Researcher: The target is a nucleotidyltransferase family protein from Planctomycetota.

Target sequence: MSMTPDFRLFEVLTRHGVPFVVVGGHAVNFHGFIRGTEDTDVLWIRSPAAEAGLRGALEELAAEYIGNEIDPATGIESTHRVTEAFIRAERLMMLCTSAGFLDLFDYVPGYPSVPVRTVWEAGIDLDGVRFASLEWLRKLKQAAGRPKDLLDLEHLPPAGDSPNDR

Starting minibinder sequence: PPLTEDEKWVIAFMAKLIRHIVRNNPARSGGEGAYERAADFILDAAYESGRMWRRRDRRRQGLEPDEEDDEDFRRKVARFRAILLRLQ

Co-folded model of the target and the binder:
């Protein structure tokens, strides 16, 4: 039984050749504001090769996508089988996996003209796992604008820390 | 029991992440014991996240919470802590 399910998601995605950049709560922790996070949030760069890699990774993780309906027998959301058609069609995948909850975006939320590769290229590599730069993390939090995102913005280091100083 | 390859990878990654956090959080992470405090924060978060996930997974299967499973997981976290401190 894995002790750290969230970090195993990074290992599996990397090993299957899925190019991604970590955003959300794990990126907040990476930049020095440590607080709990329920989901792992990543932006990924879609291509036919990455789709095949993602299919293999999600099969290994026994992933299912989370539906909109509460299953009355369990009191929690229904989950459904991930298919190749789902992977090709869905821009946001909200997944339940054997290594935890995973949200995959093939776009940059709040910045529709910015490709994921732009955020990825500006990212900071730690041992083969790429985290969003502080500048992009702040932009993403500003665009989302929920109370928890504004709280994160208050505690993150000042904007202007260079991507290269990490 | 020996660590799996996944567990070895995760521990090595956590050590690097903790060192990165300590280096780049000057207001909160400086001074003596900074690595240990960051490790404790990361492991507490990982324990709670993993515990919540395992309880949800059992509930999806129609099973009750398993206190012995929670305690087994807590012991594994303690073992990981010991290893992380040696990697400081």
């Amino acid at each position: 039984m894995s002790m750290t399910p969230d970090f195993r998601l990074f290992e599996v995605l990397t090993r299957h050749g899925v190019p991604f950049v970590v955003v959300g709560g794990h990126a907040v922790n990476f930049h020095g504001f440590i607080r709990g996070t329920e989901d792992t949030d990543v932006l990924w760069i879609r291509s036919p090769a990455a789709e095949a890699g993602l299919r293999g990774a999600l099969e290994e993780l026994a992933a299912e996508y989370i539906g909109n309906e509460i299953d009355p027998a369990t009191g929690i959301e229904s989950t459904h089988r991930v298919t190749e058609a789902f992977i090709r069609a869905e821009r946001l995948m909200m997944l339940c996996t054997s290594a935890g909850f995973l949200d995959l975006f093939d776009y940059v939320p709040g910045y529709p003209s910015v490709p994921v590769r732009t955020v990825w290229e500006a990212g900071i590599d730690l041992d083969g796992v790429r985290f969003a730069s502080l500048e992009w993390l702040r932009k993403l939090k500003q665009a989302a604008g929920r109370p928890k995102d504004l709280l994160d913005l208050e505690h993150l280091p000042p904007a202007g820390d260079s991507p290269n100083d990490r | 029991p020996p660590l799996t390859e996944d567990e070895k990878w995760v521990i090595a990654f956590m050590a690097k992440l903790i060192r990165h956090i300590v280096r780049n959080n000057p207001a909160r992470s400086g001074g003596e014991g900074a690595y240990e405090r960051a490790a404790d924060f990361i492991l507490d978060a990982a324990y709670e996240s993993g515990r919540m996930w395992r309880r949800r997974d059992r509930r999806r299967q129609g099973l009750e919470p398993d206190e012995e499973d929670d305690e087994d997981f807590r012991r594994k976290v303690a073992r990981f802590r010991a290893i992380l401190l040696r990697l400081q």

Modeller: Every structure here is predicted, and every change in binding is a computational model's assessment of those structures rather than a measurement.

Researcher: What happens with Glu7 to Asp and Lys16 to Arg, both in the binder's first helix?

Modeller: That mutant scores level with the starting design, which remains the parent sequence. Position 7 only grazes the target's N-terminus with either acid. Arg16 preserves the lysine's salt bridge to target Asp127 and also reaches Leu126, so the chemistry changes little.

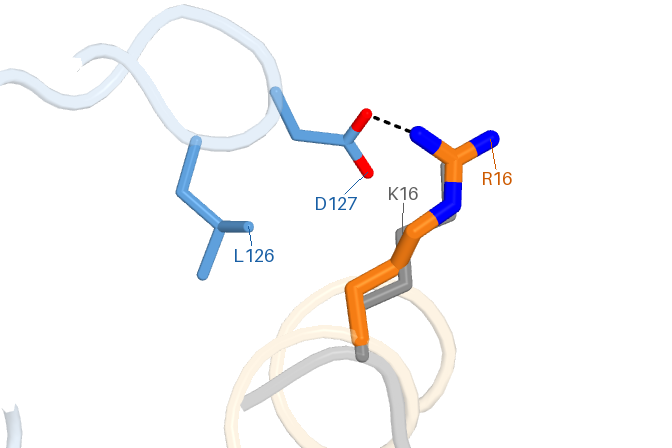
Lys16 to Arg beside target Leu126 and Asp127, with the old side chain gray, the new one orange and target residues blue. Only one of the repeated predictions is pictured each time, with dashes for its possible hydrogen bonds; the text goes by what most predictions agree on, which may be fewer bonds.

Researcher: And Phe13 to Tyr in helix 1, with Arg60 to Pro in helix 2?

Modeller: The pair scores far below the parent sequence. Phe13 nestles among the target's hydrophobic Phe7, Phe10, Leu126, Val129 and Phe131. Tyrosine hydrogen-bonds to the Leu126 backbone but loses all three aromatic partners. Proline gives up the arginine's contact with target Ile76 and may distort the helix. Either swap could be responsible, or both.

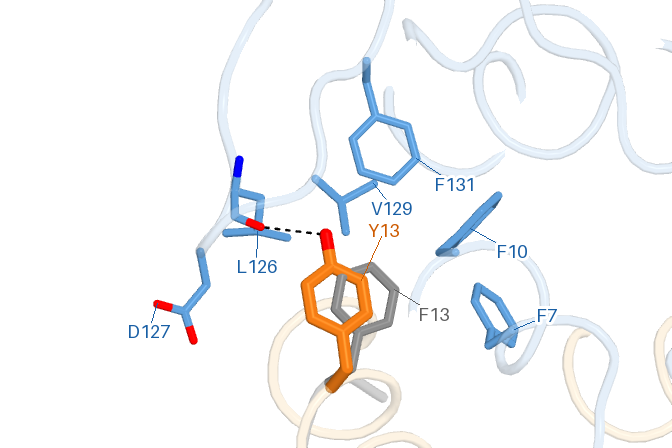
Phe13 to Tyr, with target Phe7, Phe10, Leu126, Asp127, Val129 and Phe131.

Researcher: What about Trp53 to Thr and Arg59 to His in helix 2?

Modeller: There is no real change. Trp53 lies against target Thr97, Ser98, Gly100 and Phe101 and hydrogen-bonds to the Thr97 backbone, whereas threonine hardly reaches that surface. His59 touches target Thr74 but loses the arginine's hydrogen bond to its backbone and the contact with Ile76. The contacts don't explain why these losses are tolerated.

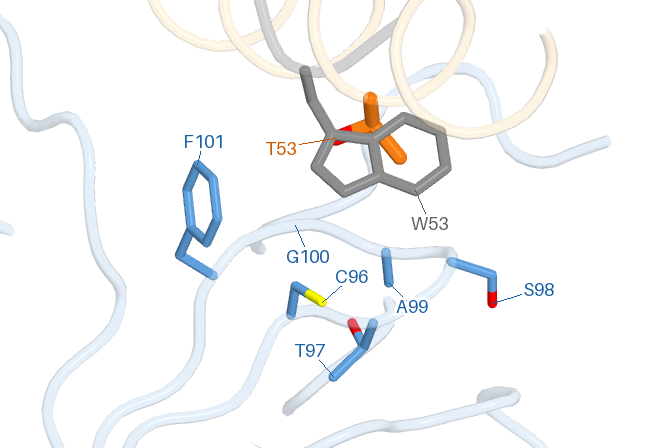
Trp53 to Thr beside the target stretch from Cys96 to Phe101.

Researcher: How does Arg28 to Glu fare, in the loop after helix 1?

Modeller: It ties with the parent sequence. Arg28 only brushes target His155 and glutamate finds no lasting partner, so reversing the charge probably has little to disturb.

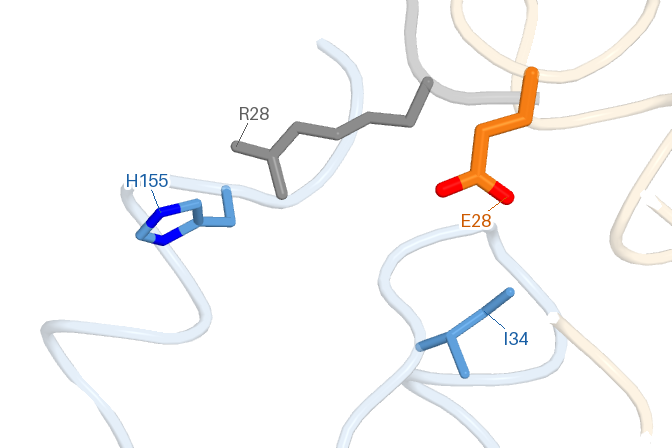
Arg28 to Glu, with target Ile34 and His155.

Researcher: What do Asp6 to Phe and Glu7 to Tyr do, early in helix 1?

Modeller: Together they score below the parent sequence. Phe6 rests against target Arg8 and Glu11 but cannot replace the aspartate's salt bridge to Arg8. Tyr7 meets target Met3, while binder Val10 loses target Phe7. An aromatic ring may be a poor match for the charged surface facing position 6, though neither swap is isolated.

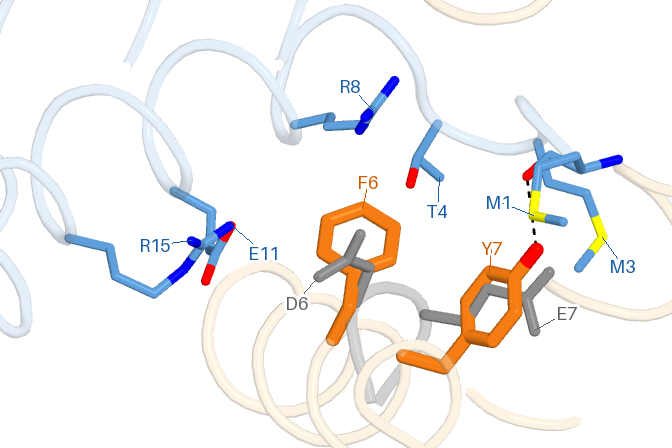
Asp6 to Phe and Glu7 to Tyr, with target Met3, Arg8, Glu11 and nearby residues.

Researcher: And Asp6 to Arg alone?

Modeller: This mutant scores about even with the parent sequence. The salt bridge to target Arg8 gives way to one with Glu60, and a like-charge approach to target Glu11 is replaced by one to Arg15. These effects may cancel on a surface carrying both charges.

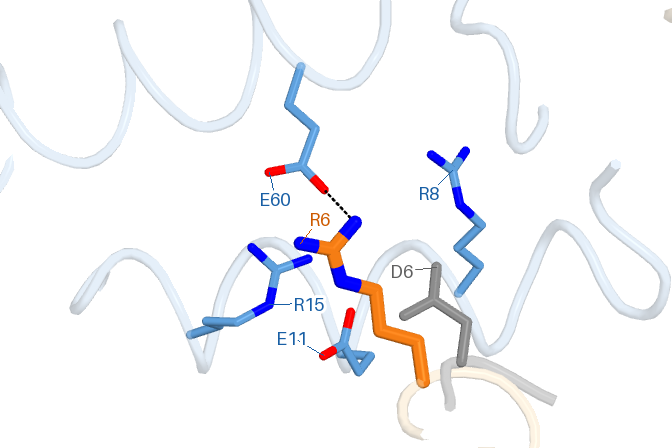
Asp6 to Arg among target Arg8, Glu11, Arg15 and Glu60.

Researcher: What does Trp53 to Thr do by itself?

Modeller: It scores neither above nor below the parent sequence. The tryptophan's broad contact and backbone hydrogen bond again disappear, leaving threonine skimming target Thr97 and Gly100. At least in this background, a large, well-connected side chain seems to add little to predicted binding.

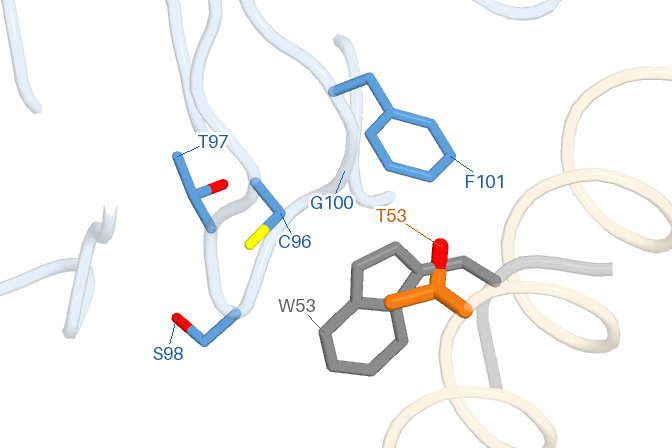
Trp53 to Thr, with target Cys96, Thr97, Ser98, Gly100 and Phe101.

Researcher: How about Phe13 to Arg, with Met52 to Asn in helix 2?

Modeller: The result is on a par with the parent sequence. Arg13 loses target Phe10, Leu126 and Phe131 but keeps Phe7 and Val129, and it adds a salt bridge and a backbone hydrogen bond to Asp127. Asn52 hydrogen-bonds to target Glu38, which methionine simply leans on. Arginine's long carbon chain may partly stand in for the ring, with new polar contacts from either swap making up the difference.

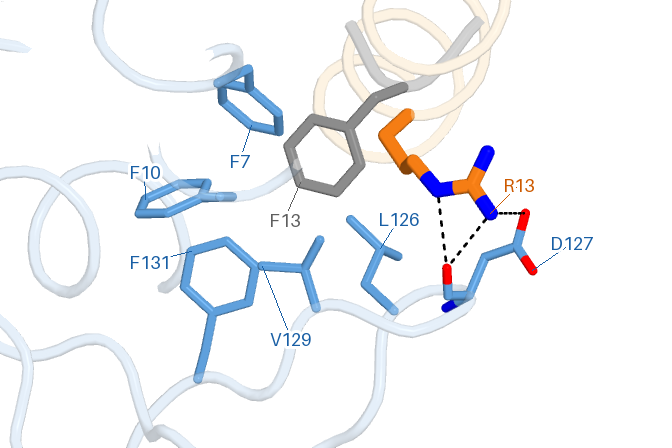
Phe13 to Arg, with target Phe7, Phe10, Leu126, Asp127, Val129 and Phe131.

Researcher: What comes of Leu43 to Met and Arg59 to Gly, both in helix 2?

Modeller: The mutant scores much like the parent sequence. Leu43 has only a glancing contact with target Met3, and methionine settles on nothing. Glycine largely lets go of target Thr74 and Ile76, again suggesting that Arg59's hold on that loop is dispensable.

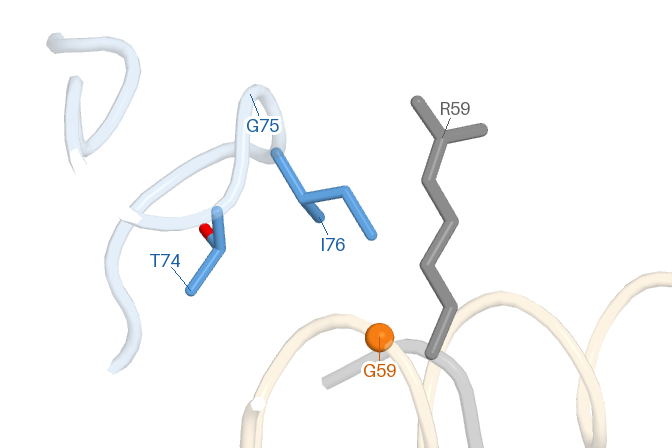
Arg59 to Gly beside target Thr74, Gly75 and Ile76.

Researcher: And Leu43 to Ile?

Modeller: It scores level too. Isoleucine drops the faint contact with target Met3. Elsewhere, binder Ser49 gains a hydrogen bond to the target's Glu38 backbone and binder Phe80 loses Met3, among other shifts. Position 43 seems too peripheral for the choice among these hydrophobic residues to matter.

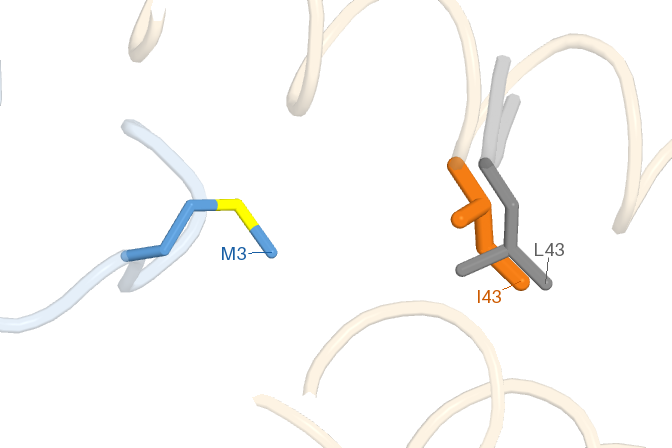
Leu43 to Ile, with target Met3.

Researcher: What happens with Phe13 to Asn?

Modeller: That scores far below the parent sequence. The prediction cannot place this binder reliably, so there are no new contacts to interpret. Short, polar asparagine presumably can neither fill the hydrophobic pocket as phenylalanine does nor offer arginine's reach and charge. As a lone swap, it shows how much depends on position 13.

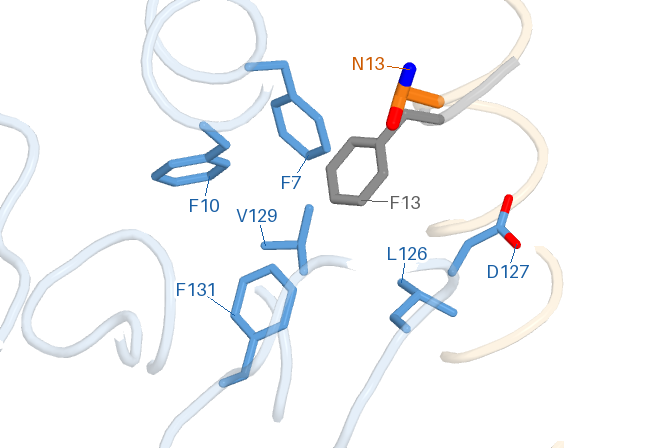
Phe13 to Asn, with target Phe7, Phe10, Leu126, Asp127, Val129 and Phe131.

Researcher: What about Asp6 to Ser, with Phe41 to Ala in helix 2?

Modeller: This pair scores above the parent sequence, and both swaps are carried forward. Ser6 gives up the salt bridge to target Arg8 and hydrogen-bonds to Glu11, which the aspartate would tend to repel. Ala41 still touches target Ile34 with much less bulk. Relief of repulsion or an easier fit could explain the gain, but the two cannot be separated.

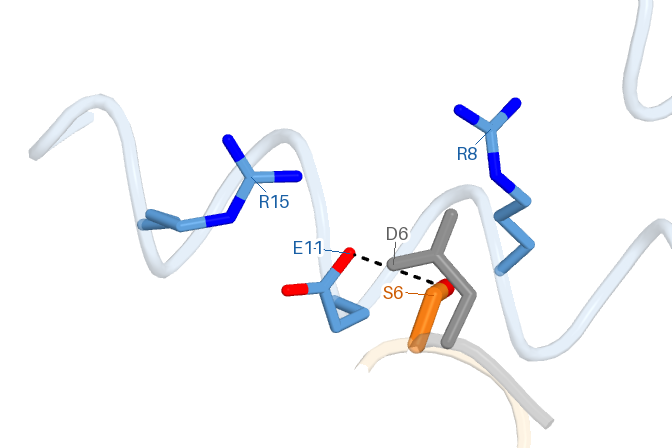
Asp6 to Ser beside target Arg8, Glu11 and Arg15.

Researcher: On that background, how does Lys16 to Ile do?

Modeller: It matches the new parent sequence, so lysine stays. Isoleucine loses the salt bridge to target Asp127 but lies against both that residue and Leu126. Binder His20 also gains target Leu126, while binder Phe13 loses target Phe10. Added nonpolar contact may offset the losses, or the bridge may simply be worth little.

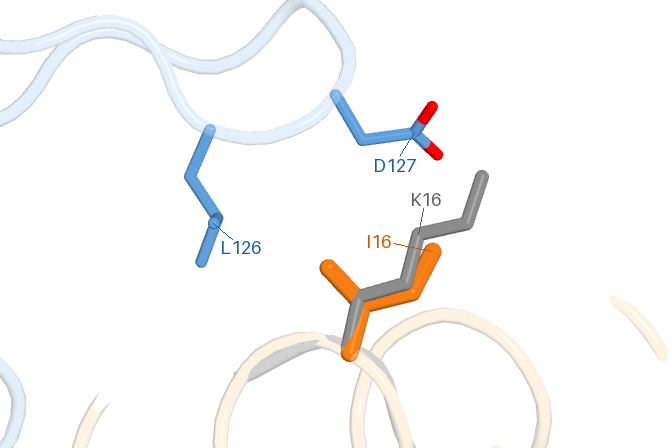
Lys16 to Ile beside target Leu126 and Asp127.

Researcher: And Arg28 to Phe in the loop?

Modeller: The mutant scores above the parent sequence and takes its place. In this background Arg28 hydrogen-bonds to the backbone of target His155, whereas phenylalanine settles against Ile34. Binder Ala45 and Glu48 pick up target Arg35 and Gly36 respectively, although some contacts go, including binder Ile21's with target Phe30. Covering hydrophobic Ile34 plausibly supplies something the earlier glutamate does not.

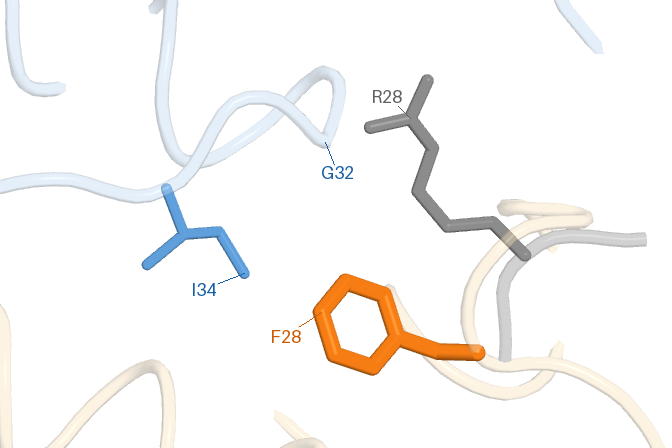
Arg28 to Phe near target Gly32 and Ile34, with the old binder laid onto the new pose.

Researcher: What does Lys16 to Asp do?

Modeller: It scores about the same as the parent sequence and is not kept. Asp16 touches target Leu126 and Asp127, putting like charges together where lysine makes a salt bridge. With arginine, isoleucine and aspartate all tolerated, that bridge appears to contribute little to predicted binding.

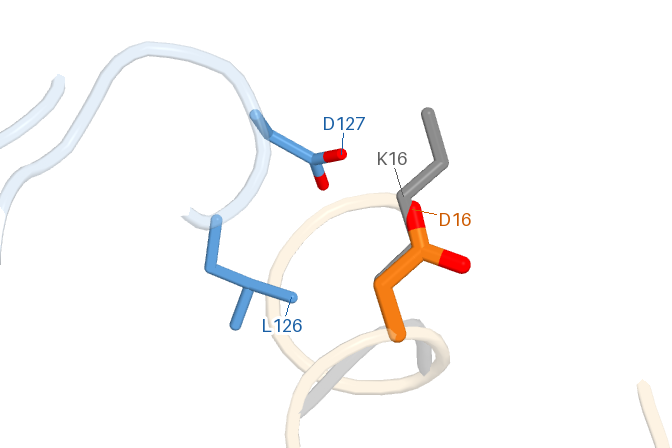
Lys16 to Asp beside target Leu126 and Asp127.

Researcher: How about Ile21 to His, in helix 1?

Modeller: Histidine scores above the parent sequence and is retained. Ile21 here touches only target Ile34. His21 keeps that contact, regains target Phe30 and hydrogen-bonds to the Asn29 backbone. A ring with polar nitrogens probably suits this mix of hydrophobic side chains and accessible backbone. Wider shifts may contribute too: binder Ala46 and Phe73 gain target Pro5, while binder Leu17 loses target Phe30 and binder Ala41 loses target Ile34.

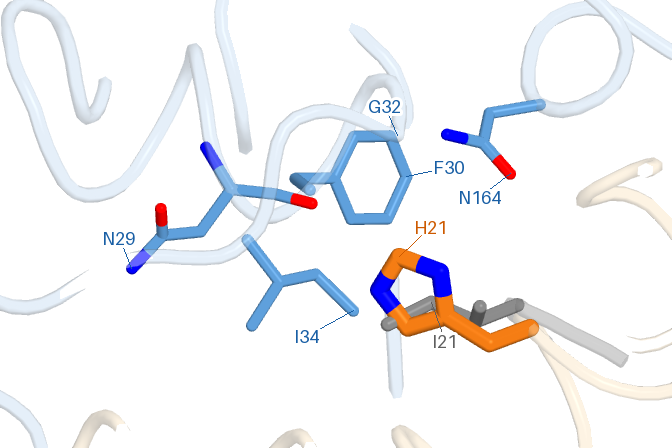
Ile21 to His, with target Asn29, Phe30, Gly32, Ile34 and Asn164.

Researcher: Which design comes out best overall?

Modeller: The one combining Asp6 to Ser, Ile21 to His, Arg28 to Phe and Phe41 to Ala. It scores far above the starting design, and its interface is predicted with confidence.

Its sequence: PPLTESEKWVIAFMAKLIRHHVRNNPAFSGGEGAYERAADAILDAAYESGRMWRRRDRRRQGLEPDEEDDEDFRRKVARFRAILLRLQ

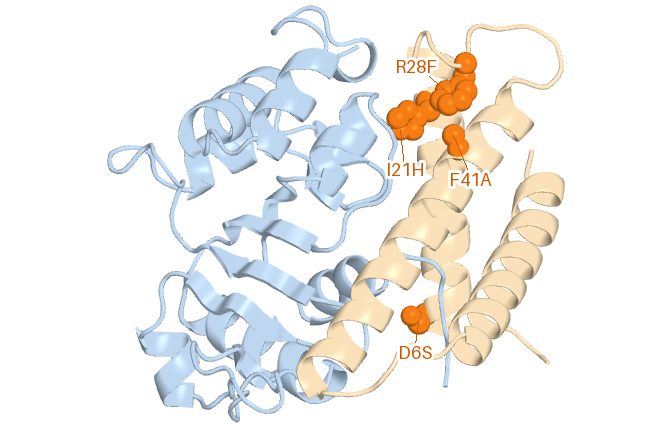
The whole final complex, with the target pale blue, the binder pale orange and side chains that differ from the start as orange spheres.

Researcher: So what does this target want from a binder?

Modeller: The predictions favor a hydrophobic face on helix 1, with Phe13 in the pocket formed by target Phe7, Phe10, Leu126, Val129 and Phe131. Binder Trp9, Val10, Met14 and Leu17 surround it, though no mutant probes them. They also favor histidine at 21, pairing ring contacts with a backbone hydrogen bond, and phenylalanine at 28 against target Ile34. A small, neutral hydrogen-bonding residue at 6 and a small residue at 41 are favored as a pair.

Binder positions 16, 43, 53 and 59 tolerate the alternatives tried, even where salt bridges or broad contacts vanish. The predictions argue against a short polar residue at 13, and against two combinations whose parts remain unseparated: Tyr13 with a helical proline at 60, and aromatic rings at both 6 and 7.